The target is RsbS, a negative regulator of sigma-B from Gammaproteobacteria.

Target sequence: MEQAIPINRLKQALIVSFQVDLSLSLLATFEMTLLSRLSEEGIKGVLIDLSGLKTCGCDELMGLLALAKAVEMMGRHCVFVGLRPGLVMGMLDVGMDTSEMVSVASLEQGMELL

Starting antibody Fv, numbered sequentially along each chain: VH: QVQLQESGAGLVKPSETLSLTCGVAGGSISNQFWSWIRQPPGKGLEWIGEIVNKILTWYNPSLKSRVTISVDTSKSQFSLKLSSVTAADTAVYYCARLGYSRSTGEFVEYWGQGTLVTVSS VL: DIQMTQSPSILSASVGDRVTITCRASQSIDRWLAWYQQKPGKAPTLVIYDATTLQSGVPSRFSGTESGTEFTLTISSLQPDDFATYYCQQGDDEPITFGQGTKLEIK

Backbone model:
Amino acid sequence: MEQAIPINRLKQALIVSFQVDLSLSLLATFEMTLLSRLSEEGIKGVLIDLSGLKTCGCDELMGLLALAKAVEMMGRHCVFVGLRPGLVMGMLDVGMDTSEMVSVASLEQGMELL
Amino acid sequence: QVQLQESGAGLVKPSETLSLTCGVAGGSISNQFWSWIRQPPGKGLEWIGEIVNKILTWYNPSLKSRVTISVDTSKSQFSLKLSSVTAADTAVYYCARLGYSRSTGEFVEYWGQGTLVTVSS
Amino acid sequence: DIQMTQSPSILSASVGDRVTITCRASQSIDRWLAWYQQKPGKAPTLVIYDATTLQSGVPSRFSGTESGTEFTLTISSLQPDDFATYYCQQGDDEPITFGQGTKLEIK
């Protein structure tokens, strides 16, 4: 069963949690939904909670970074939350430059950046 | 090729903050995992935490309320601060670039020489 | 936290002996286990990574095995340079944890 990716709103933030079954097709569909929600009144950014994601494929990691860039191009902040070391290692293995990523340990810290 | 060197005060008073710096030579400090590990005299190794870039940090839960790891890219250094120290924090402190088994096909790991920090009243 | 339990704590042996040190993880860690050698006053040095792979420059008398959550380090013919303390380390999940160590002493 394909798991839907819920988008929850808390004040000025859209909160998104990714689980283990991340795929490119799921990301593409989700991106359209997320970007349409960014136009809601008062939304300043997106908190992408990755704390439940221990590993992820190369293409899916590139897709997550592309999603973050799309949010930023729409003039909103995109903050990763709960990045696990294994996921970051995967990003480095595919040659991604993580020096510009905005990441925090908790949703509370992410809300403070918005 | 990469060389790591710890520096900082070797004696710290109880309740104060332990502060160490690791100089990184022979490689880029960005996009690498930088770790602090400690070893109390006569005891085993304890991972303190690690950092990638400036804000991607992971800390040992047993120390998380007292630990800050940071990076200064302009000086090619990363640092450890441990607040509210007690005698239990007396240890040899190592900085390291640990190899992770899920990284590239070449497993490369570097350790500093270690520095003893004594917490004494 | 993943607990790493080493045995024995102290191992007395002679040059030429075959010795085995065991490390058990409290849960599955796949093959994400490393073995370190540490001599007094020195930083640990990597011997084995990915449970069974020898680090570059490590003599072939060192070997590692994996079976479920049990991992072993074996030295097939002990040399004088091998007397040290050995640690296993899991790299599967944070916090990174080490076994309590095995001191390998000359008998």
């Amino acid at each position: 069963m394909e798991q839907a990716i819920p988008i929850n709103r808390l004040k000025q933030a859209l909160i998104v949690s990714f689980q283990v079954d991340l795929s490119l097709s799921l990301l593409a569909t989700f991106e359209m939904t997320l970007l349409s929600r960014l136009s809601e009144e008062g939304i300043k950014g997106v908190l992408i909670d990755l704390s439940g994601l221990k590993t992820c494929g190369c293409d899916e990691l590139m897709g997550l970074l592309a999603l973050a860039k799309a949010v930023e191009m729409m003039g909103r902040h995109c903050v990763f939350v709960g990045l696990r070391p294994g996921l970051v290692m995967g990003m480095l293995d595919v040659g991604m430059d993580t020096s510009e990523m905005v990441s925090v340990a908790s949703l509370e810290q992410g809300m403070e950046l918005l | 090729q990469v060389q790591l060197q710890e520096s900082g005060a070797g004696l710290v008073k109880p309740s104060e903050t332990l502060s160490l710096t690791c100089g990184v030579a022979g490689g880029s400090i960005s996009n690498q995992f930088w770790s602090w590990i400690r070893q109390p005299p006569g005891k085993g190794l304890e991972w303190i935490g690690e950092i990638v870039n400036k804000i991607l940090t992971w800390y040992n839960p047993s120390l998380k309320s007292r630990v800050t790891i940071s990076v200064d890219t302009s000086k090619s250094q990363f640092s450890l601060k441990l607040s509210s120290v007690t005698a239990a924090d007396t240890a040899v402190y190592y900085c390291a670039r640990l190899g992770y088994s899920r990284s590239t096909g070449e497993f490369v790991e570097y350790w500093g020489q270690g520095t003893l920090v004594t917490v004494s009243s | 936290d993943i607990q790493m339990t080493q045995s024995p704590s102290i191992l007395s042996a002679s040059v030429g002996d075959r010795v085995t040190i065991t490390c058990r993880a409290s849960q599955s860690i796949d093959r994400w286990l490393a073995w370190y050698q540490q001599k007094p006053g020195k930083a640990p040095t990597l011997v084995i990574y990915d449970a069974t792979t020898l680090q570059s420059g490590v003599p072939s008398r060192f070997s590692g095995t994996e079976s479920g959550t049990e991992f072993t380090l074996t030295i097939s013919s002990l040399q004088p340079d091998d007397f040290a303390t050995y640690y296993c380390q899991q790299g599967d999940d944070e916090p990174i944890t080490f076994g309590q160590g095995t001191k390998l002493e000359i008998k």

Nothing here is measured; all structures and binding effects are predicted.

The first mutant carries heavy-chain p.Thr57Leu in CDR-H2, where threonine has no stable contact with the target. Predicted binding is essentially unchanged, and the starting design remains the running best. The antibody shifts, but leucine only grazes target Ala105, probably burying too little surface to matter.

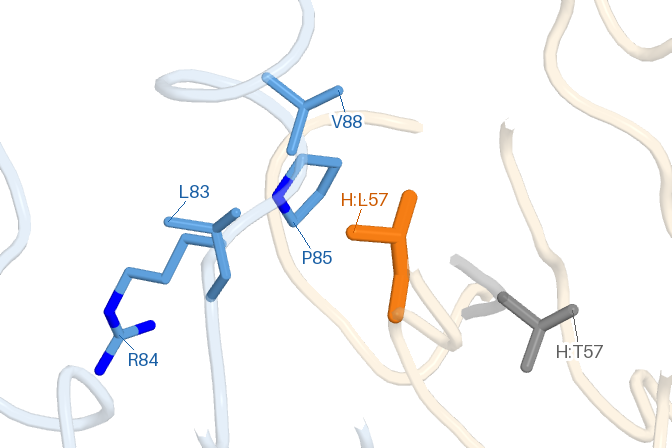
Heavy-chain p.Thr57Leu, with the old side chain gray, the new one orange and target Leu83, Arg84, Pro85 and Val88 blue. Each close-up shows one of several predicted models, with close polar atoms joined by dashes; the text goes by what most predictions agree on, which may be fewer bonds.

Heavy-chain p.Leu56Ile alters the adjacent leucine, which rests on target Val88. Computed binding goes up sharply, making this the running best. Isoleucine packs against target Val88, Met101 and Ser103, while heavy-chain Ile55 and Thr57 gain backbone-to-backbone hydrogen bonds with target Ser103. Branching closer to the backbone favors an extended chain, which may promote this strand-like pairing and outweigh contacts lost at target Thr98 and Ser99.

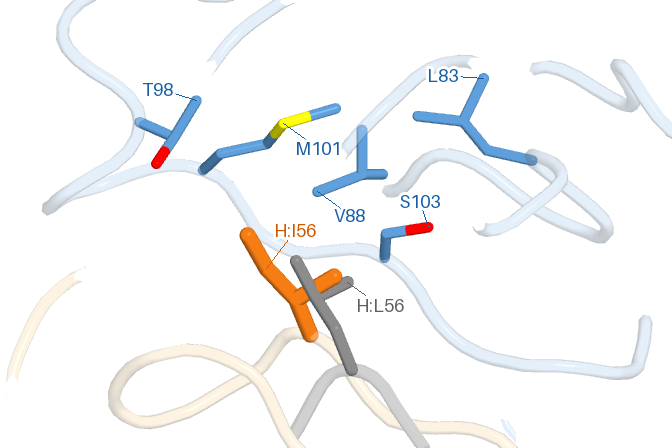
Heavy-chain p.Leu56Ile with target Leu83, Val88, Thr98, Met101 and Ser103.

In CDR-H1, heavy-chain p.Phe33Met replaces a ring lying against target Pro85, Val88 and Met89. Predicted binding is reduced. Methionine trades target Pro85 for Leu92, the antibody moves, and heavy-chain Ile55 loses its bond to target Ser103. A flexible side chain may seat the antibody on this nonpolar patch less firmly than a ring.

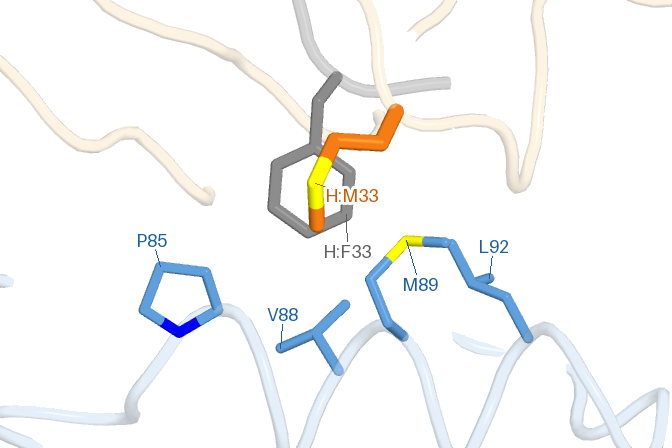
Heavy-chain p.Phe33Met with target Pro85, Val88, Met89 and Leu92.

Heavy-chain p.Ile55Leu changes a CDR-H2 residue that touches target Val102 and pairs with the backbone of target Ser103. Computed binding goes down. Leucine lies against target Met101 instead, and both backbone bonds to target Ser103 disappear, suggesting that its packing draws the loop out of alignment.

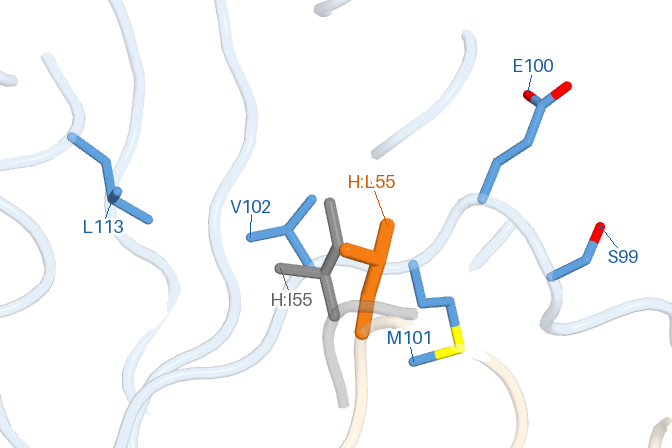
Heavy-chain p.Ile55Leu with target Ser99, Glu100, Met101, Val102 and Leu113.

The next mutant combines heavy-chain p.Asn31Asp in CDR-H1 with light-chain p.Asp92Glu in CDR-L3. The original asparagine touches target Leu92, while the light-chain aspartate has no regular partner. Predicted binding is greatly reduced. Heavy-chain Asp31 only skims the surface, whereas light-chain Glu92 forms a salt bridge with target Arg84 and a backbone bond with target Gly86. The antibody shifts and loses its pairing with target Ser103, a likely cost that cannot be assigned to either swap alone.

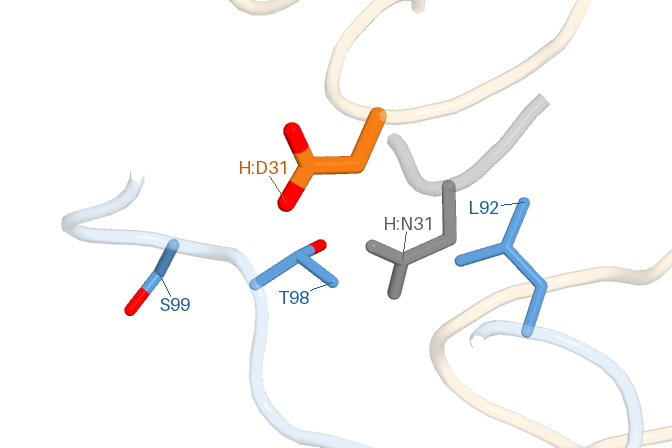
Heavy-chain p.Asn31Asp with target Leu92, Thr98 and Ser99.

Heavy-chain p.Val52Trp enlarges a CDR-H2 residue that sits on target Val88. Computed binding goes down steeply. Tryptophan also reaches target Leu92 and Thr98, but the antibody is displaced and heavy-chain Asn53 loses its hydrogen bond to target Thr98. The indole is probably too bulky to fit without disturbing its neighbors.

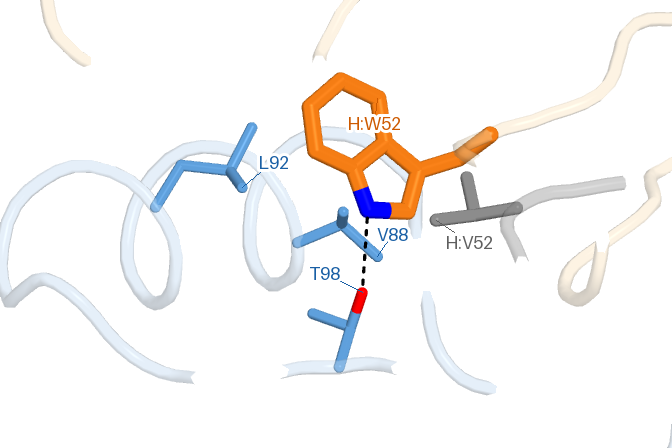
Heavy-chain p.Val52Trp with target Val88, Leu92 and Thr98.

Heavy-chain p.Asn31Trp replaces the asparagine that contacts target Leu92. For this mutant, predicted binding is strongly reduced. The complex cannot be modelled reliably, so no contacts are available to explain the result.

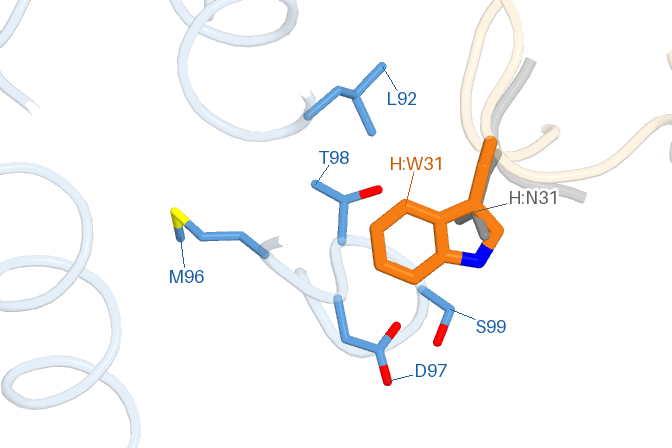
Heavy-chain p.Asn31Trp with target Leu92, Met96, Asp97, Thr98 and Ser99.

Heavy-chain p.Ile55Gly removes the side chain that lies against target Val102. Predicted binding is improved, and the swap joins p.Leu56Ile in the running best. Glycine keeps the backbone bond to target Ser103, and heavy-chain Asn53 regains contact with target Ser99. Together with the leucine mutant, this suggests that backbone placement matters more here than side-chain packing, and glycine's flexibility may ease that placement.

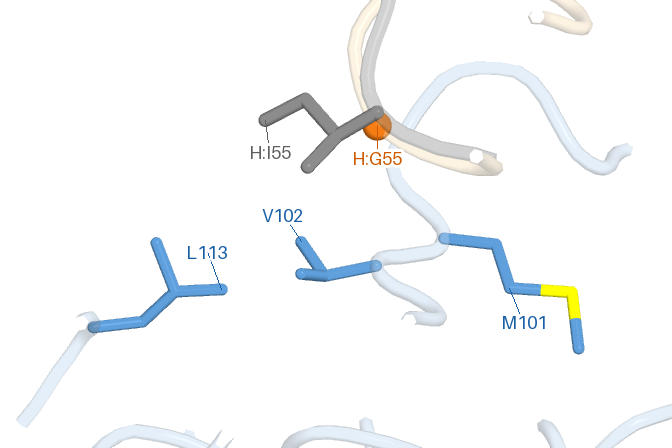
Heavy-chain p.Ile55Gly with target Met101, Val102 and Leu113.

Heavy-chain p.Ile56Thr introduces a hydroxyl where isoleucine meets target Val88, Met101 and Ser103. Computed binding goes down markedly. Threonine only brushes target Val88, heavy-chain Gly55 loses its backbone bond, and CDR-H3 loses contacts with target Met89 and Asp93. Threonine branches as isoleucine does, so the site appears to need nonpolar bulk as well as shape.

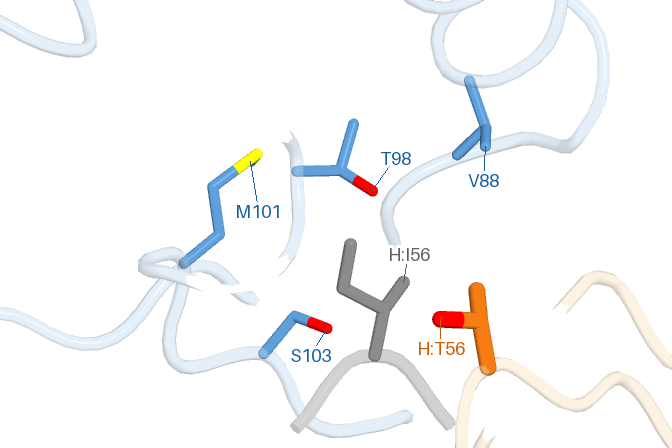
Heavy-chain p.Ile56Thr with target Val88, Thr98, Met101 and Ser103.

Heavy-chain p.Trp58Leu replaces a CDR-H2 indole that hydrogen-bonds to the backbone of target Leu83 and covers target Pro85 and Val88. Predicted binding is greatly reduced. Leucine retains only the proline contact. Losing both the hydrogen bond and the broad ring probably outweighs a salt bridge gained between light-chain Asp93 and target Arg84.

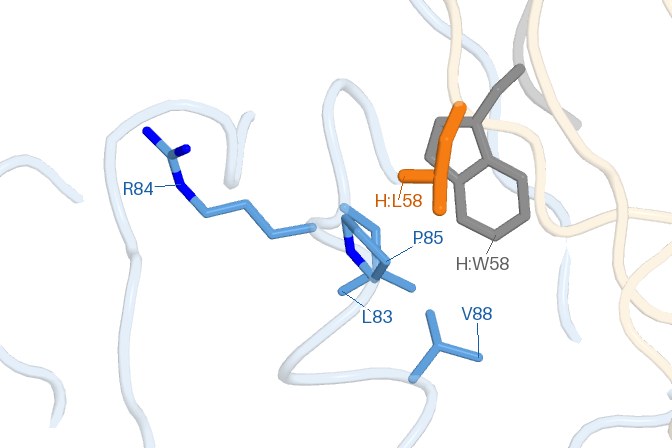
Heavy-chain p.Trp58Leu with target Leu83, Arg84, Pro85 and Val88.

Heavy-chain p.Thr57Arg and p.Trp58Phe together change the threonine bonded to target Ser103 and the tryptophan contacting target Leu83, Pro85 and Val88. Computed binding goes down. Arginine scarcely reaches target Ser103, while phenylalanine rests on target Arg84 and Pro85. Both positions lose hydrogen bonds, so either swap could contribute.

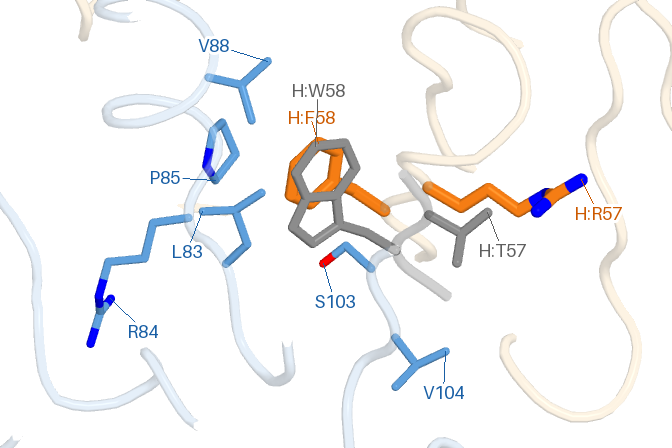
Heavy-chain p.Thr57Arg and p.Trp58Phe with target Leu83, Arg84, Pro85, Val88, Ser103 and Val104.

Heavy-chain p.Phe33Tyr adds a hydroxyl to the ring now touching target Pro85, Val88, Met89 and Leu92. Predicted binding is reduced. Tyrosine hydrogen-bonds to the backbone of target Pro85 and Met89 but no longer packs against target Leu92. The new bonds may not repay the lost packing and the cost of stripping water from the hydroxyl.

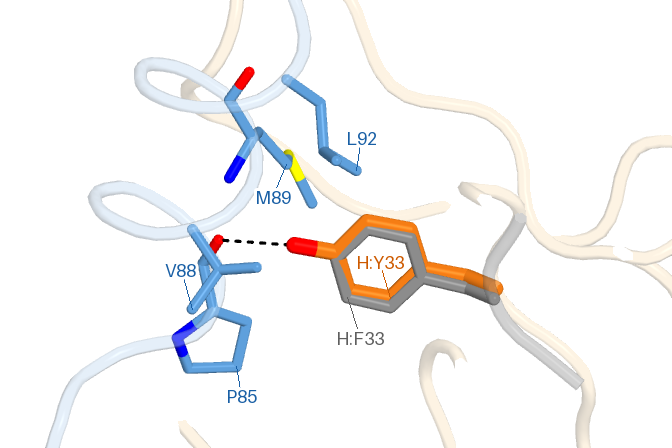
Heavy-chain p.Phe33Tyr with target Pro85, Val88, Met89 and Leu92.

Heavy-chain p.Trp58Phe next appears alone, replacing the indole that contacts target Leu83, Pro85 and Val88. Computed binding goes down. Phenylalanine packs against target Arg84, Pro85 and Val88 but cannot donate a hydrogen bond to target Leu83. The penalty is milder than with leucine, suggesting that both the aromatic surface and the indole NH contribute.

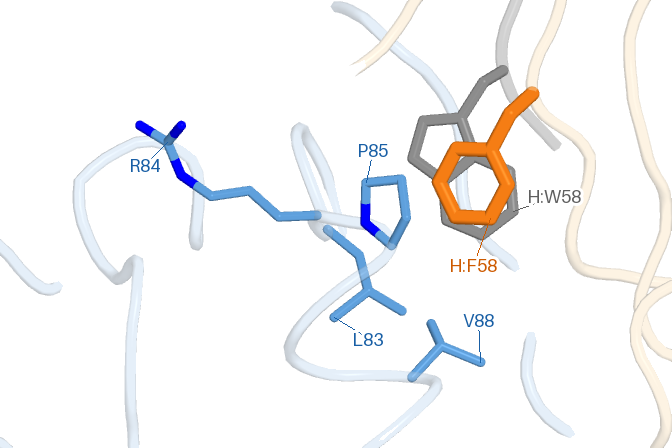
Heavy-chain p.Trp58Phe with target Leu83, Arg84, Pro85 and Val88.

In CDR-L3, light-chain p.Asp93Tyr changes a residue in glancing contact with target Arg84. The swap leaves predicted binding about unchanged and is not kept. Tyrosine merely grazes target Lys54, consistent with a peripheral position.

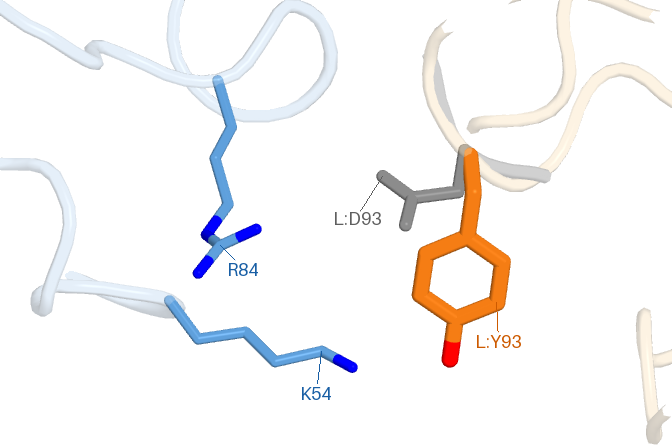
Light-chain p.Asp93Tyr with target Lys54 and Arg84.

Another mutant pairs heavy-chain p.Thr57Leu with heavy-chain p.Thr104Arg in CDR-H3. The first threonine bonds to the backbone of target Ser103, and the second lightly touches target Met89. Computed binding goes up, and both swaps enter the running best. Leucine preserves the backbone pairing, arginine still only brushes target Met89, and heavy-chain Tyr100 gains packing against target Asp93. These small changes do not clearly explain the gain. Neither swap can take the credit, since the earlier test of p.Thr57Leu alone uses a different background.

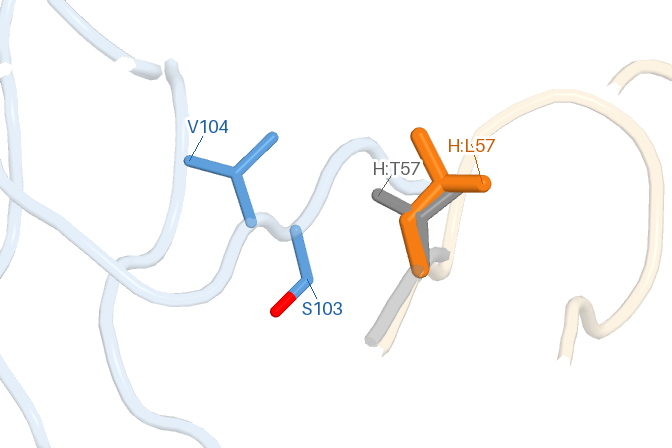
Heavy-chain p.Thr57Leu with target Ser103 and Val104.

Light-chain p.Glu94Val replaces a CDR-L3 glutamate resting on target Pro85. Predicted binding is effectively unchanged, so glutamate stays. Valine hardly reaches the proline, which suggests that this contact contributes little.

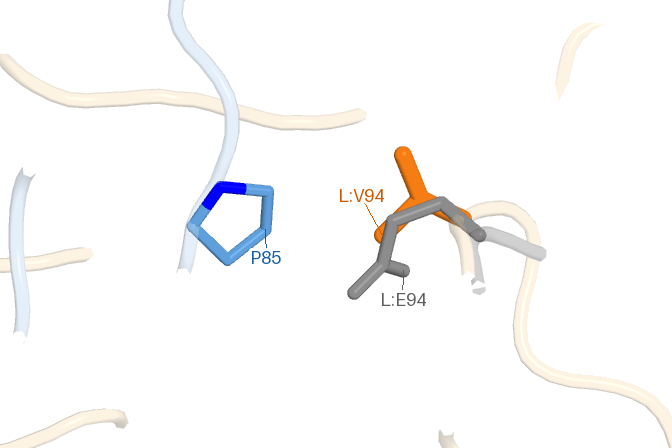
Light-chain p.Glu94Val with target Pro85.

Heavy-chain p.Asn31Ile and p.Arg104Lys alter the asparagine against target Leu92 and the arginine grazing target Met89. With both swaps, predicted binding is reduced. Each new residue keeps its predecessor's contact. Elsewhere, heavy-chain Asn53 leaves target Ser99, while heavy-chain Trp58 and Tyr59 gain target Arg84 and Gln109, respectively. The contacts identify neither a clear cause nor the swap responsible.

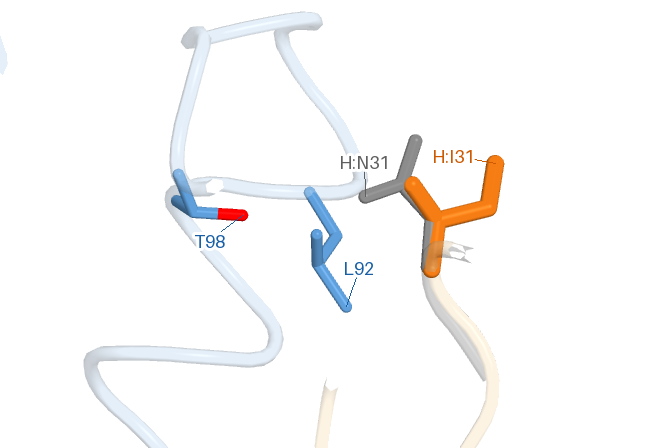
Heavy-chain p.Asn31Ile with target Leu92 and Thr98.

The overall best design carries heavy-chain p.Ile55Gly, p.Leu56Ile, p.Thr57Leu and p.Thr104Arg. Its predicted binding is greatly improved over the start, and its interface is modelled with confidence.

Final sequence: VH: QVQLQESGAGLVKPSETLSLTCGVAGGSISNQFWSWIRQPPGKGLEWIGEIVNKGILWYNPSLKSRVTISVDTSKSQFSLKLSSVTAADTAVYYCARLGYSRSRGEFVEYWGQGTLVTVSS VL: DIQMTQSPSILSASVGDRVTITCRASQSIDRWLAWYQQKPGKAPTLVIYDATTLQSGVPSRFSGTESGTEFTLTISSLQPDDFATYYCQQGDDEPITFGQGTKLEIK

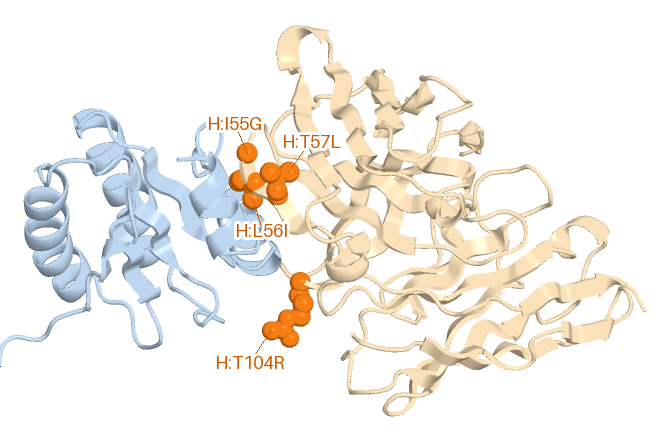
The final complex, with the target pale blue, the antibody pale orange and side chains that differ from the start as orange spheres.

Against RsbS, the predictions favor an interface carried by the heavy chain, with the backbone of positions 55 and 57 paired to target Ser103. They prefer glycine at heavy-chain 55 and the branched, nonpolar isoleucine at 56. Around the hydrophobic target patch of Pro85, Val88, Met89 and Leu92, they favor heavy-chain Phe33 as a plain aromatic ring, Val52 as a compact side chain, and Trp58 as a broad ring that also bonds to target Leu83. Polar support comes from heavy-chain Asn53 at target Thr98, and from heavy-chain Tyr100 and Ser103 at target Asp93. Heavy-chain Leu57 and Arg104 are favored as a pair, while light-chain 93 and 94 tolerate the swaps tested.

In the heavy chain, the predictions argue against tryptophan at 31 or 52, methionine or tyrosine at 33, leucine at 55, leucine or threonine at 56, and smaller side chains at 58. No mutant replacing heavy-chain Asn31 fares as well as its parent. More generally, they disfavor new contacts that come at the expense of the backbone pairing with target Ser103.